The starting design is a 73-residue helical minibinder that lays its first two helices against the target, a PadR family DNA-binding transcriptional regulator from Acidobacteriota. The structures and binding outcomes described here all come from computation, and none has been measured.

Target sequence: MSDEVKLSHTAAMILQAVNIGYLYGFSVMELTGLPSGTVYPALRRLERDGLIRSQWEKQSLADEELRPPRKYYKLTRTGERAIVVVLKRYPLLAKLTPASEESLSKELPA

Starting binder sequence: SEAERRALRDEYKGFYGAIKALRQNPRVPEQDVEDLNYAQEIAVKVLKDPGASVAEIASKLEALLAVFNRIAQ

In silico complex, binder last:
Amino acid sequence: MSDEVKLSHTAAMILQAVNIGYLYGFSVMELTGLPSGTVYPALRRLERDGLIRSQWEKQSLADEELRPPRKYYKLTRTGERAIVVVLKRYPLLAKLTPASEESLSKELPA
Amino acid sequence: SEAERRALRDEYKGFYGAIKALRQNPRVPEQDVEDLNYAQEIAVKVLKDPGASVAEIASKLEALLAVFNRIAQ
Repeated sequence: MSDEVKLSHTAAMILQAVNIGYLYGFSVMELTGLPSGTVYPALRRLERDGLIRSQWEKQSLADEELRPPRKYYKLTRTGERAIVVVLKRYPLLAKLTPASEESLSKELPA
Repeated sequence: SEAERRALRDEYKGFYGAIKALRQNPRVPEQDVEDLNYAQEIAVKVLKDPGASVAEIASKLEALLAVFNRIAQ
């Protein structure tokens, strides 16, 4: 039985982004520079394969910021184990900067 | 100009409800919802950026409108 997770570098980078706090598609795109046509299919596959799970935020929270509701992801226990394998195969992914809360609290200008 | 920036923000605020209604339409495929959400997130980001030019804001709002119109057809 293979010890290695069968993830492309792209899928591995996206899984690691979620692991370090980039919890919704747009934030993953900002970290990785990957387009939506790459990121969203990868997130769907990771969820289908049981490595992450998702939950929509309440619409009322999105309305307060006049933005779309975000689908938030977190690693499953299987995903947590996969991260160990991912970082052995792609050690530079451990150097990505973890998410910060500071930049996203501003309202739209009046 | 600052007046132009305010006008673009007001246009977006007026459009927000239509975008929300389209996203909630059960006949809109998930891929189209994702495209709409992506364009909307970019527009909101540029509207919040005090350094964004009028041209940049207009460009992202136009891109959002193009996605909206494509889906609404």

Binder helix 1 runs along the target's Gln59, Asp63 and the loop from Leu66 to Pro69. Helix 2 meets the same loop from another side, covers the target's helical residues Phe26, Met29, Ser36 and Tyr40, and reaches its C-terminal tail. Each variant is compared with the baseline, the best design up to that point, and every mutation is in the binder.

Arg23→Phe, in helix 1, is less likely to bind than the starting design, by the model. The arginine lies against the target's Pro68 and Pro69, whereas the ring reaches only Pro68. Binder Glu30 picks up a contact with target Arg44, but this apparently does not compensate, and Arg23 stays.

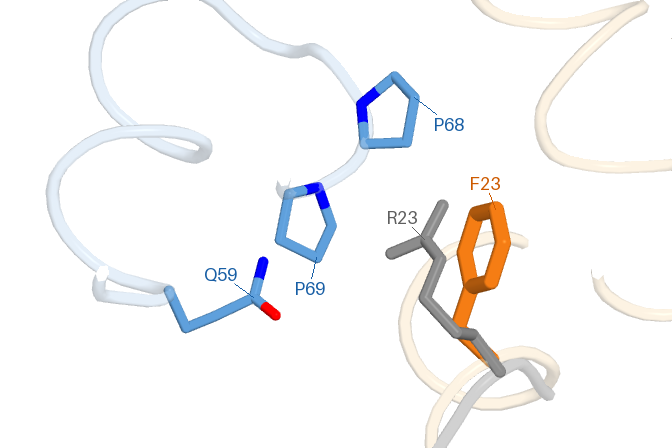
Arg23→Phe near target Gln59, Pro68 and Pro69, with the old side chain in gray, the new one in orange and target residues in blue. Throughout, dashed lines are the polar contacts of just the one model drawn; the discussion ignores those that don't recur across predictions.

Ile42→Phe, in helix 2, is expected to be a stronger binder and becomes the baseline. Both side chains rest on the target's Phe26, so the partner is unchanged. An aromatic pairing might help, as might removing a β-branched residue from a helix, but the contacts do not settle the cause.

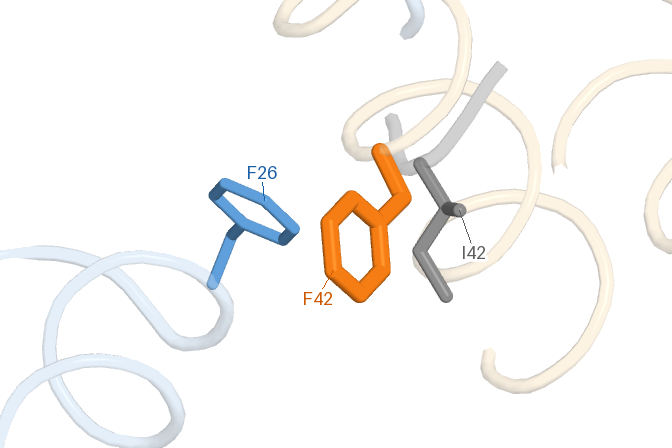
Ile42→Phe beside target Phe26.

With Lys20→Arg, in helix 1, the model makes binding less likely, so the lysine is kept. The salt bridge to target Asp63 survives, but the packing against Gln59 goes. Charge alone seems insufficient here, with lysine's slimmer end perhaps fitting better between the two residues.

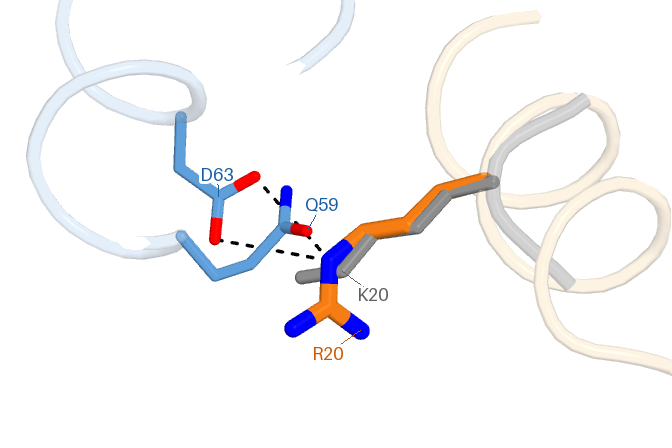
Lys20→Arg with target Gln59 and Asp63.

Glu34→Tyr, in helix 2, gives what should be a stronger binder by prediction, and is carried forward. Like the glutamate, the tyrosine sits against target Tyr40, while the salt bridge to target Arg44 becomes a hydrogen bond. Binder Gln31 also gains a hydrogen bond to target Ser36. A less polar side chain may suit the face of Tyr40 better than a carboxylate does.

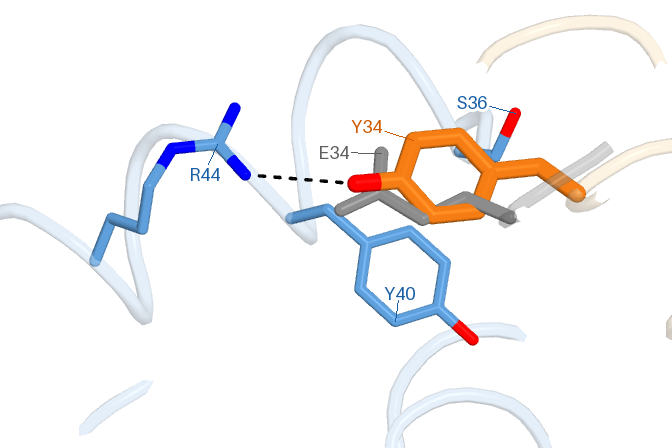
Glu34→Tyr among target Ser36, Tyr40 and Arg44.

Tyr16→Arg, in helix 1, is far less likely to bind, by the model, and is dropped. The tyrosine hydrogen-bonds to the target's Asp63 and Arg67 backbone while lying against Asp63, Leu66 and Arg67. The arginine variant cannot be placed reliably, so its contacts are unknown, but losing so well connected a ring is a plausible cause.

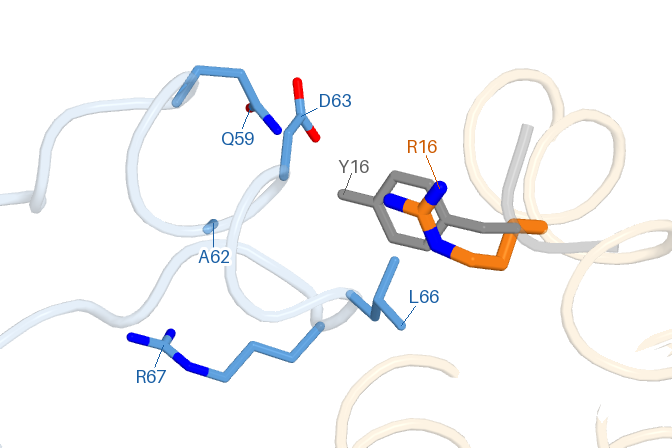
Tyr16→Arg with target Gln59, Ala62, Asp63, Leu66 and Arg67.

Arg23→Phe, now on the baseline containing Tyr34 and Phe42, is expected to be a weaker binder and is not kept. Once more the ring touches target Pro68 and misses Pro69. This time binder Lys48 also loses its packing on the tail residues Lys106 and Glu107. The repeated result suggests that arginine's long, flexible chain suits this loop better than a rigid ring.

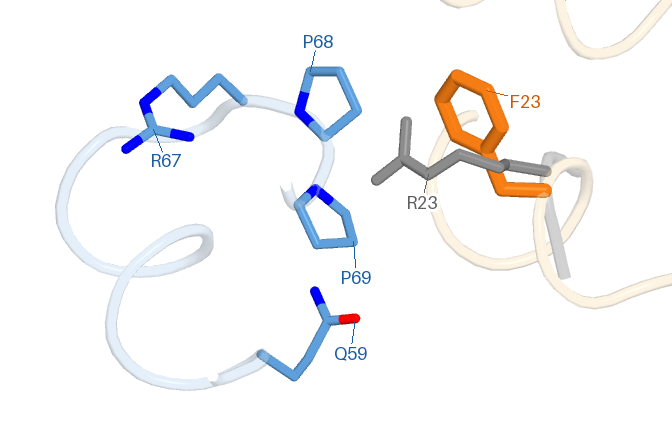
Arg23→Phe near target Gln59, Arg67, Pro68 and Pro69.

For Glu41→Tyr, in helix 2, the expectation is a much weaker binder, and the baseline stands. The glutamate lies against the target's Phe26 and Pro68 and forms a salt bridge with Arg70. The tyrosine leaves all of them for Leu108 and Pro109 in the tail. Elsewhere, binder Arg9, Tyr34 and Gln40 lose their contacts with target Pro109, Arg44 and Arg67, respectively. The ring probably cannot replace the charge pair.

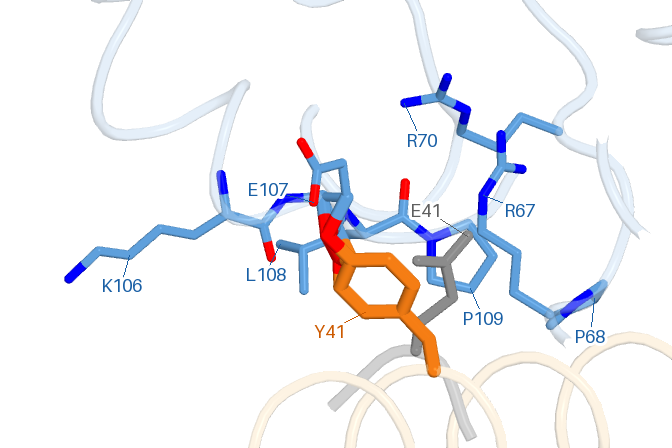
Glu41→Tyr with target Arg67, Pro68, Arg70 and the tail from Lys106 to Pro109.

Tyr12→Trp, in helix 1, lowers the modelled likelihood of binding and is set aside. Tyrosine spans the target's Leu66 and Leu108 and hydrogen-bonds to the Leu66 backbone, while tryptophan keeps only the packing on Leu66. Binder Gln40 takes up a bond to that backbone, but Tyr16 loses its own to the backbone of target Arg67, and binder Arg9 and Lys45 lose packing. The bulkier ring, lacking a hydroxyl, seems to unsettle the fit.

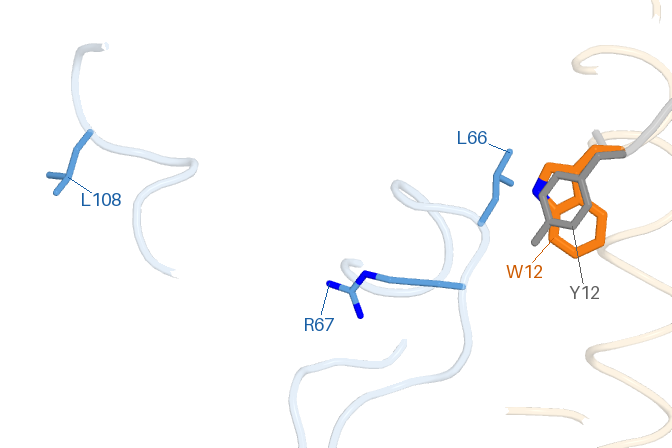
Tyr12→Trp with target Leu66, Arg67 and Leu108.

Phe42→Ala is more likely to bind, by the model, and becomes the new baseline. Even a methyl group reaches target Phe26. Binder Tyr38 gains a hydrogen bond to target Glu30, although binder Val44 and Lys45 lose packing on target Arg67 and Glu30. An aromatic pairing is evidently unnecessary. Since both a larger and a smaller residue improve on isoleucine, size cannot explain the order, but helix preference might: alanine favors helices most and isoleucine is β-branched.

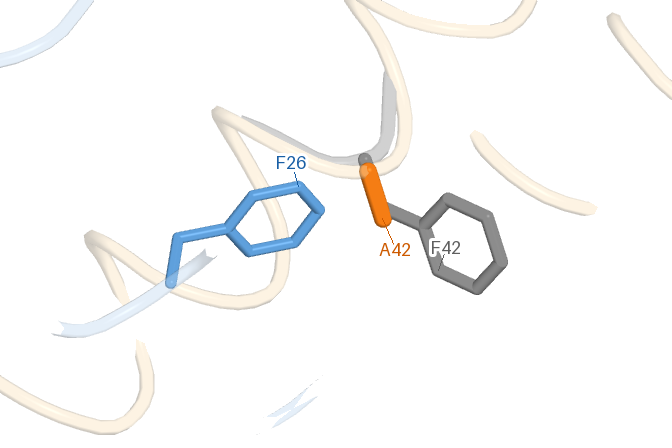
Phe42→Ala beside target Phe26.

A weaker binder is expected from Asn37→Ser, in helix 2, so the asparagine remains. Both residues touch target Pro68, and the contacts offer no clear explanation. The shorter serine may simply cover less of the proline.

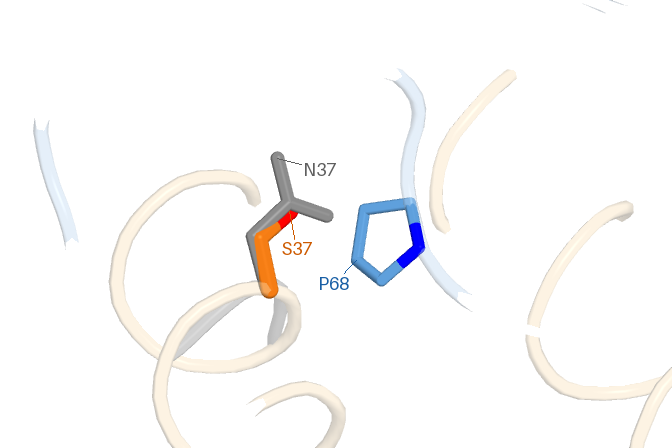
Asn37→Ser beside target Pro68.

Phe15→Arg, in helix 1, is expected to be a stronger binder and joins the baseline. Neither side chain makes a lasting contact with the target, so the interface does not account for the gain. An indirect effect on the binder's own helices or surface charge is possible.

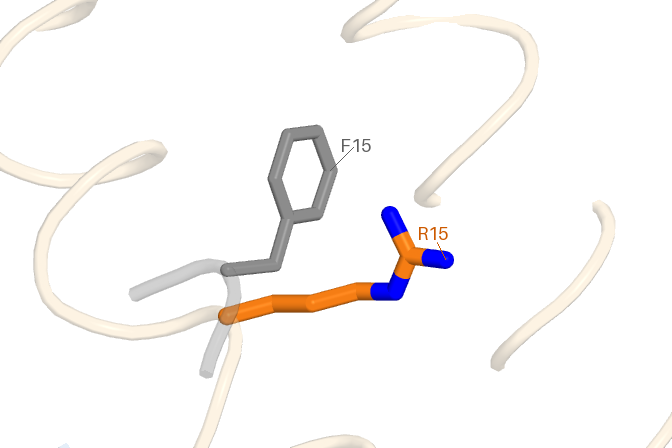
Phe15→Arg, with no target residue close enough to be drawn.

Leu47→Ala, in helix 2, leaves the modelled chance of binding about the same, and the baseline is unchanged. The leucine only grazes the target's Leu108 and Pro109, and the alanine has no persistent contact. Such a glancing touch apparently contributes little.

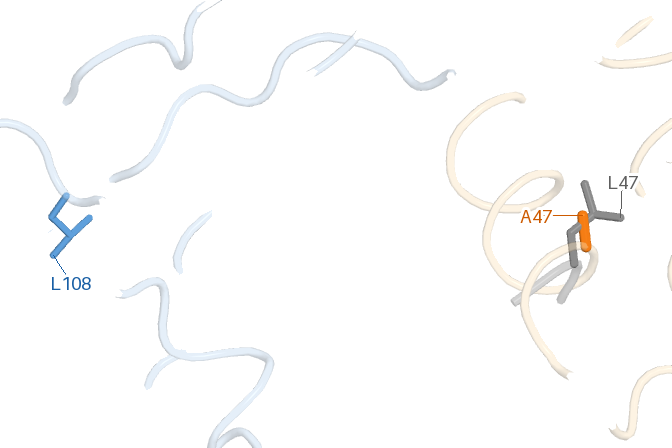
Leu47→Ala near target Leu108.

Glu41→Met is far less likely to bind, by the model, and is rejected. Methionine packs against the target's Arg67, Pro68 and Leu108 but gives up Phe26 and the salt bridge to Arg70. Binder Tyr34 loses its contacts with target Ser36 and Arg44, and Tyr38 loses its bond to target Glu30. As with tyrosine at this position, new nonpolar contacts do not seem to make up for the missing charge.

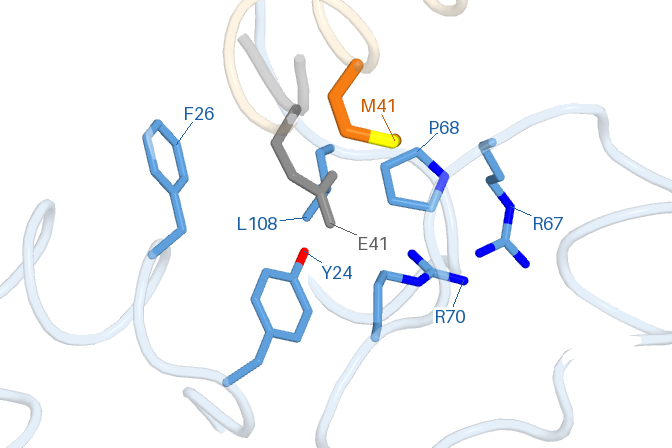
Glu41→Met with target Tyr24, Phe26, Arg67, Pro68, Arg70 and Leu108.

Tyr34→Arg is expected to bind about as strongly as the baseline, which keeps its tyrosine. Arginine preserves the packing on target Ser36 and Tyr40 but trades the hydrogen bond to target Arg44 for a close approach of positive charges. That this costs so little suggests the packing matters more than the link to Arg44.

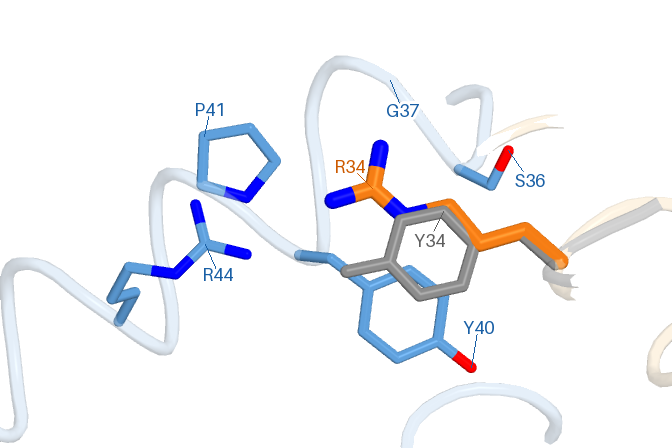
Tyr34→Arg with target Ser36, Gly37, Tyr40, Pro41 and Arg44.

Tyr16→Arg, on the baseline that now has Ala42 and Arg15, is expected to be a much weaker binder and is discarded. Here the arginine can be placed, and it touches only target Leu66, forming no salt bridge with Asp63. Binder Lys20 comes away from target Gln59 and Asp63, and Gln40 from target Arg67. The tyrosine therefore appears to hold neighboring contacts in place as well as making its own.

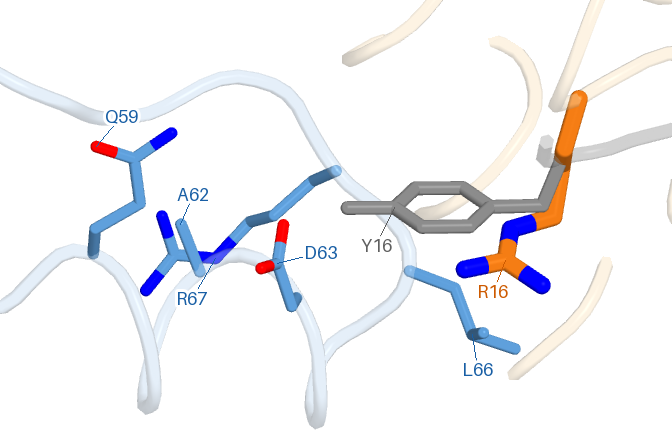
Tyr16→Arg among target Gln59, Ala62, Asp63, Leu66 and Arg67.

The model rates Gln40→Val, in helix 2, less likely to bind, and the glutamine stays. Valine still meets the target's Arg67 and Pro68, but binder Glu41 loses its packing on Pro68 and Lys20 its packing on Gln59. A short, branched side chain may shift how the helices sit against the loop.

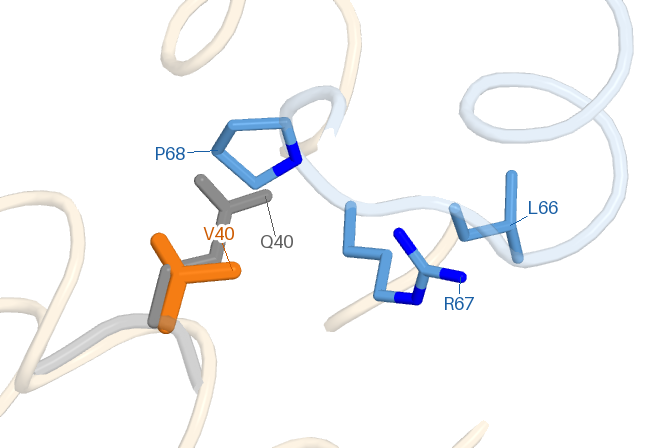
Gln40→Val with target Leu66, Arg67 and Pro68.

Tyr34→Ile makes little difference to the predicted binding and is not adopted. Isoleucine keeps only the contact with target Tyr40, while binder Arg9 gains one with target Ala110. Tyrosine, arginine and isoleucine thus fare alike. Glutamate also touches Tyr40, so the earlier gain may owe more to removing the acid than to any particular new bond.

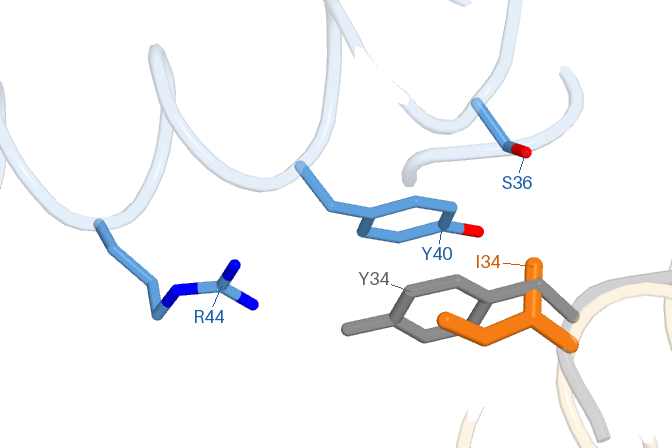
Tyr34→Ile with target Ser36, Tyr40 and Arg44.

With Asp35→Glu, in helix 2, binding is about as likely as before, by the model, so the baseline holds. The aspartate only brushes target Ser36, and the longer glutamate finds no stable partner. This position appears to lie at the edge of the interface.

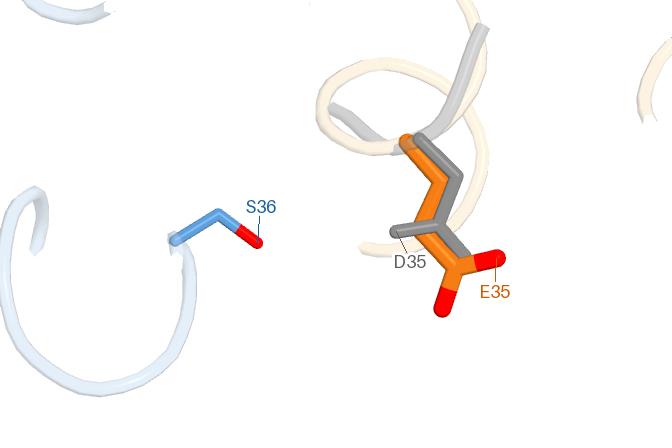
Asp35→Glu near target Ser36.

Glu41→Gln is expected to be a far weaker binder, and the glutamate is retained. Glutamine has nearly the same shape and keeps the packing on target Phe26 and Pro68, but the salt bridge to Arg70 is gone. Binder Tyr38 also loses its bond to target Glu30, and Gln40 its contact with target Arg67. This is the clearest sign that the negative charge itself matters.

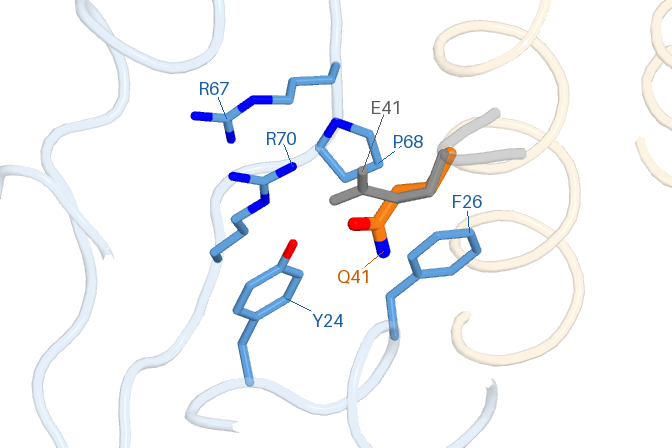
Glu41→Gln with target Tyr24, Phe26, Arg67, Pro68 and Arg70.

The best design overall is Phe15→Arg/Glu34→Tyr/Ile42→Ala relative to the start. By the model it is far more likely to bind than the starting design, and its interface is predicted with confidence.

Final binder sequence: SEAERRALRDEYKGRYGAIKALRQNPRVPEQDVYDLNYAQEAAVKVLKDPGASVAEIASKLEALLAVFNRIAQ

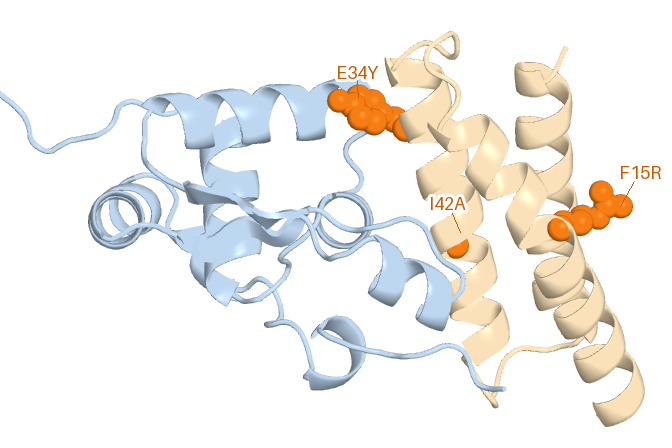
The whole final complex, with the target in pale blue, the binder in pale orange and the side chains that differ from the start as orange spheres.

Against this target, the predictions favor two anchors above all: binder Tyr16, which packs and hydrogen-bonds at the target's Asp63 and Leu66–Arg67 loop, and binder Glu41, which pairs with target Arg70. Around them, they favor keeping binder Tyr12 between target Leu66 and Leu108, Lys20 at Gln59 and Asp63, and Arg23, Asn37 and Gln40 against Pro68. Binder Tyr38, Lys45 and Lys48 also contact the target's Phe26, Glu30 and tail between them, but are not tested by mutation.

Binder position 34 does best with a non-acidic side chain that can rest on target Tyr40, and alanine is enough at position 42 beside target Phe26. Arginine is preferred to phenylalanine at position 15, for reasons the contacts do not reveal, while the mutations at positions 35 and 47 make little difference. The predictions argue most strongly against neutralizing Glu41 or replacing Tyr16 with arginine. They also disfavor bulkier ends at binder positions 12 and 20, a phenylalanine at 23, and shorter side chains at 37 and 40.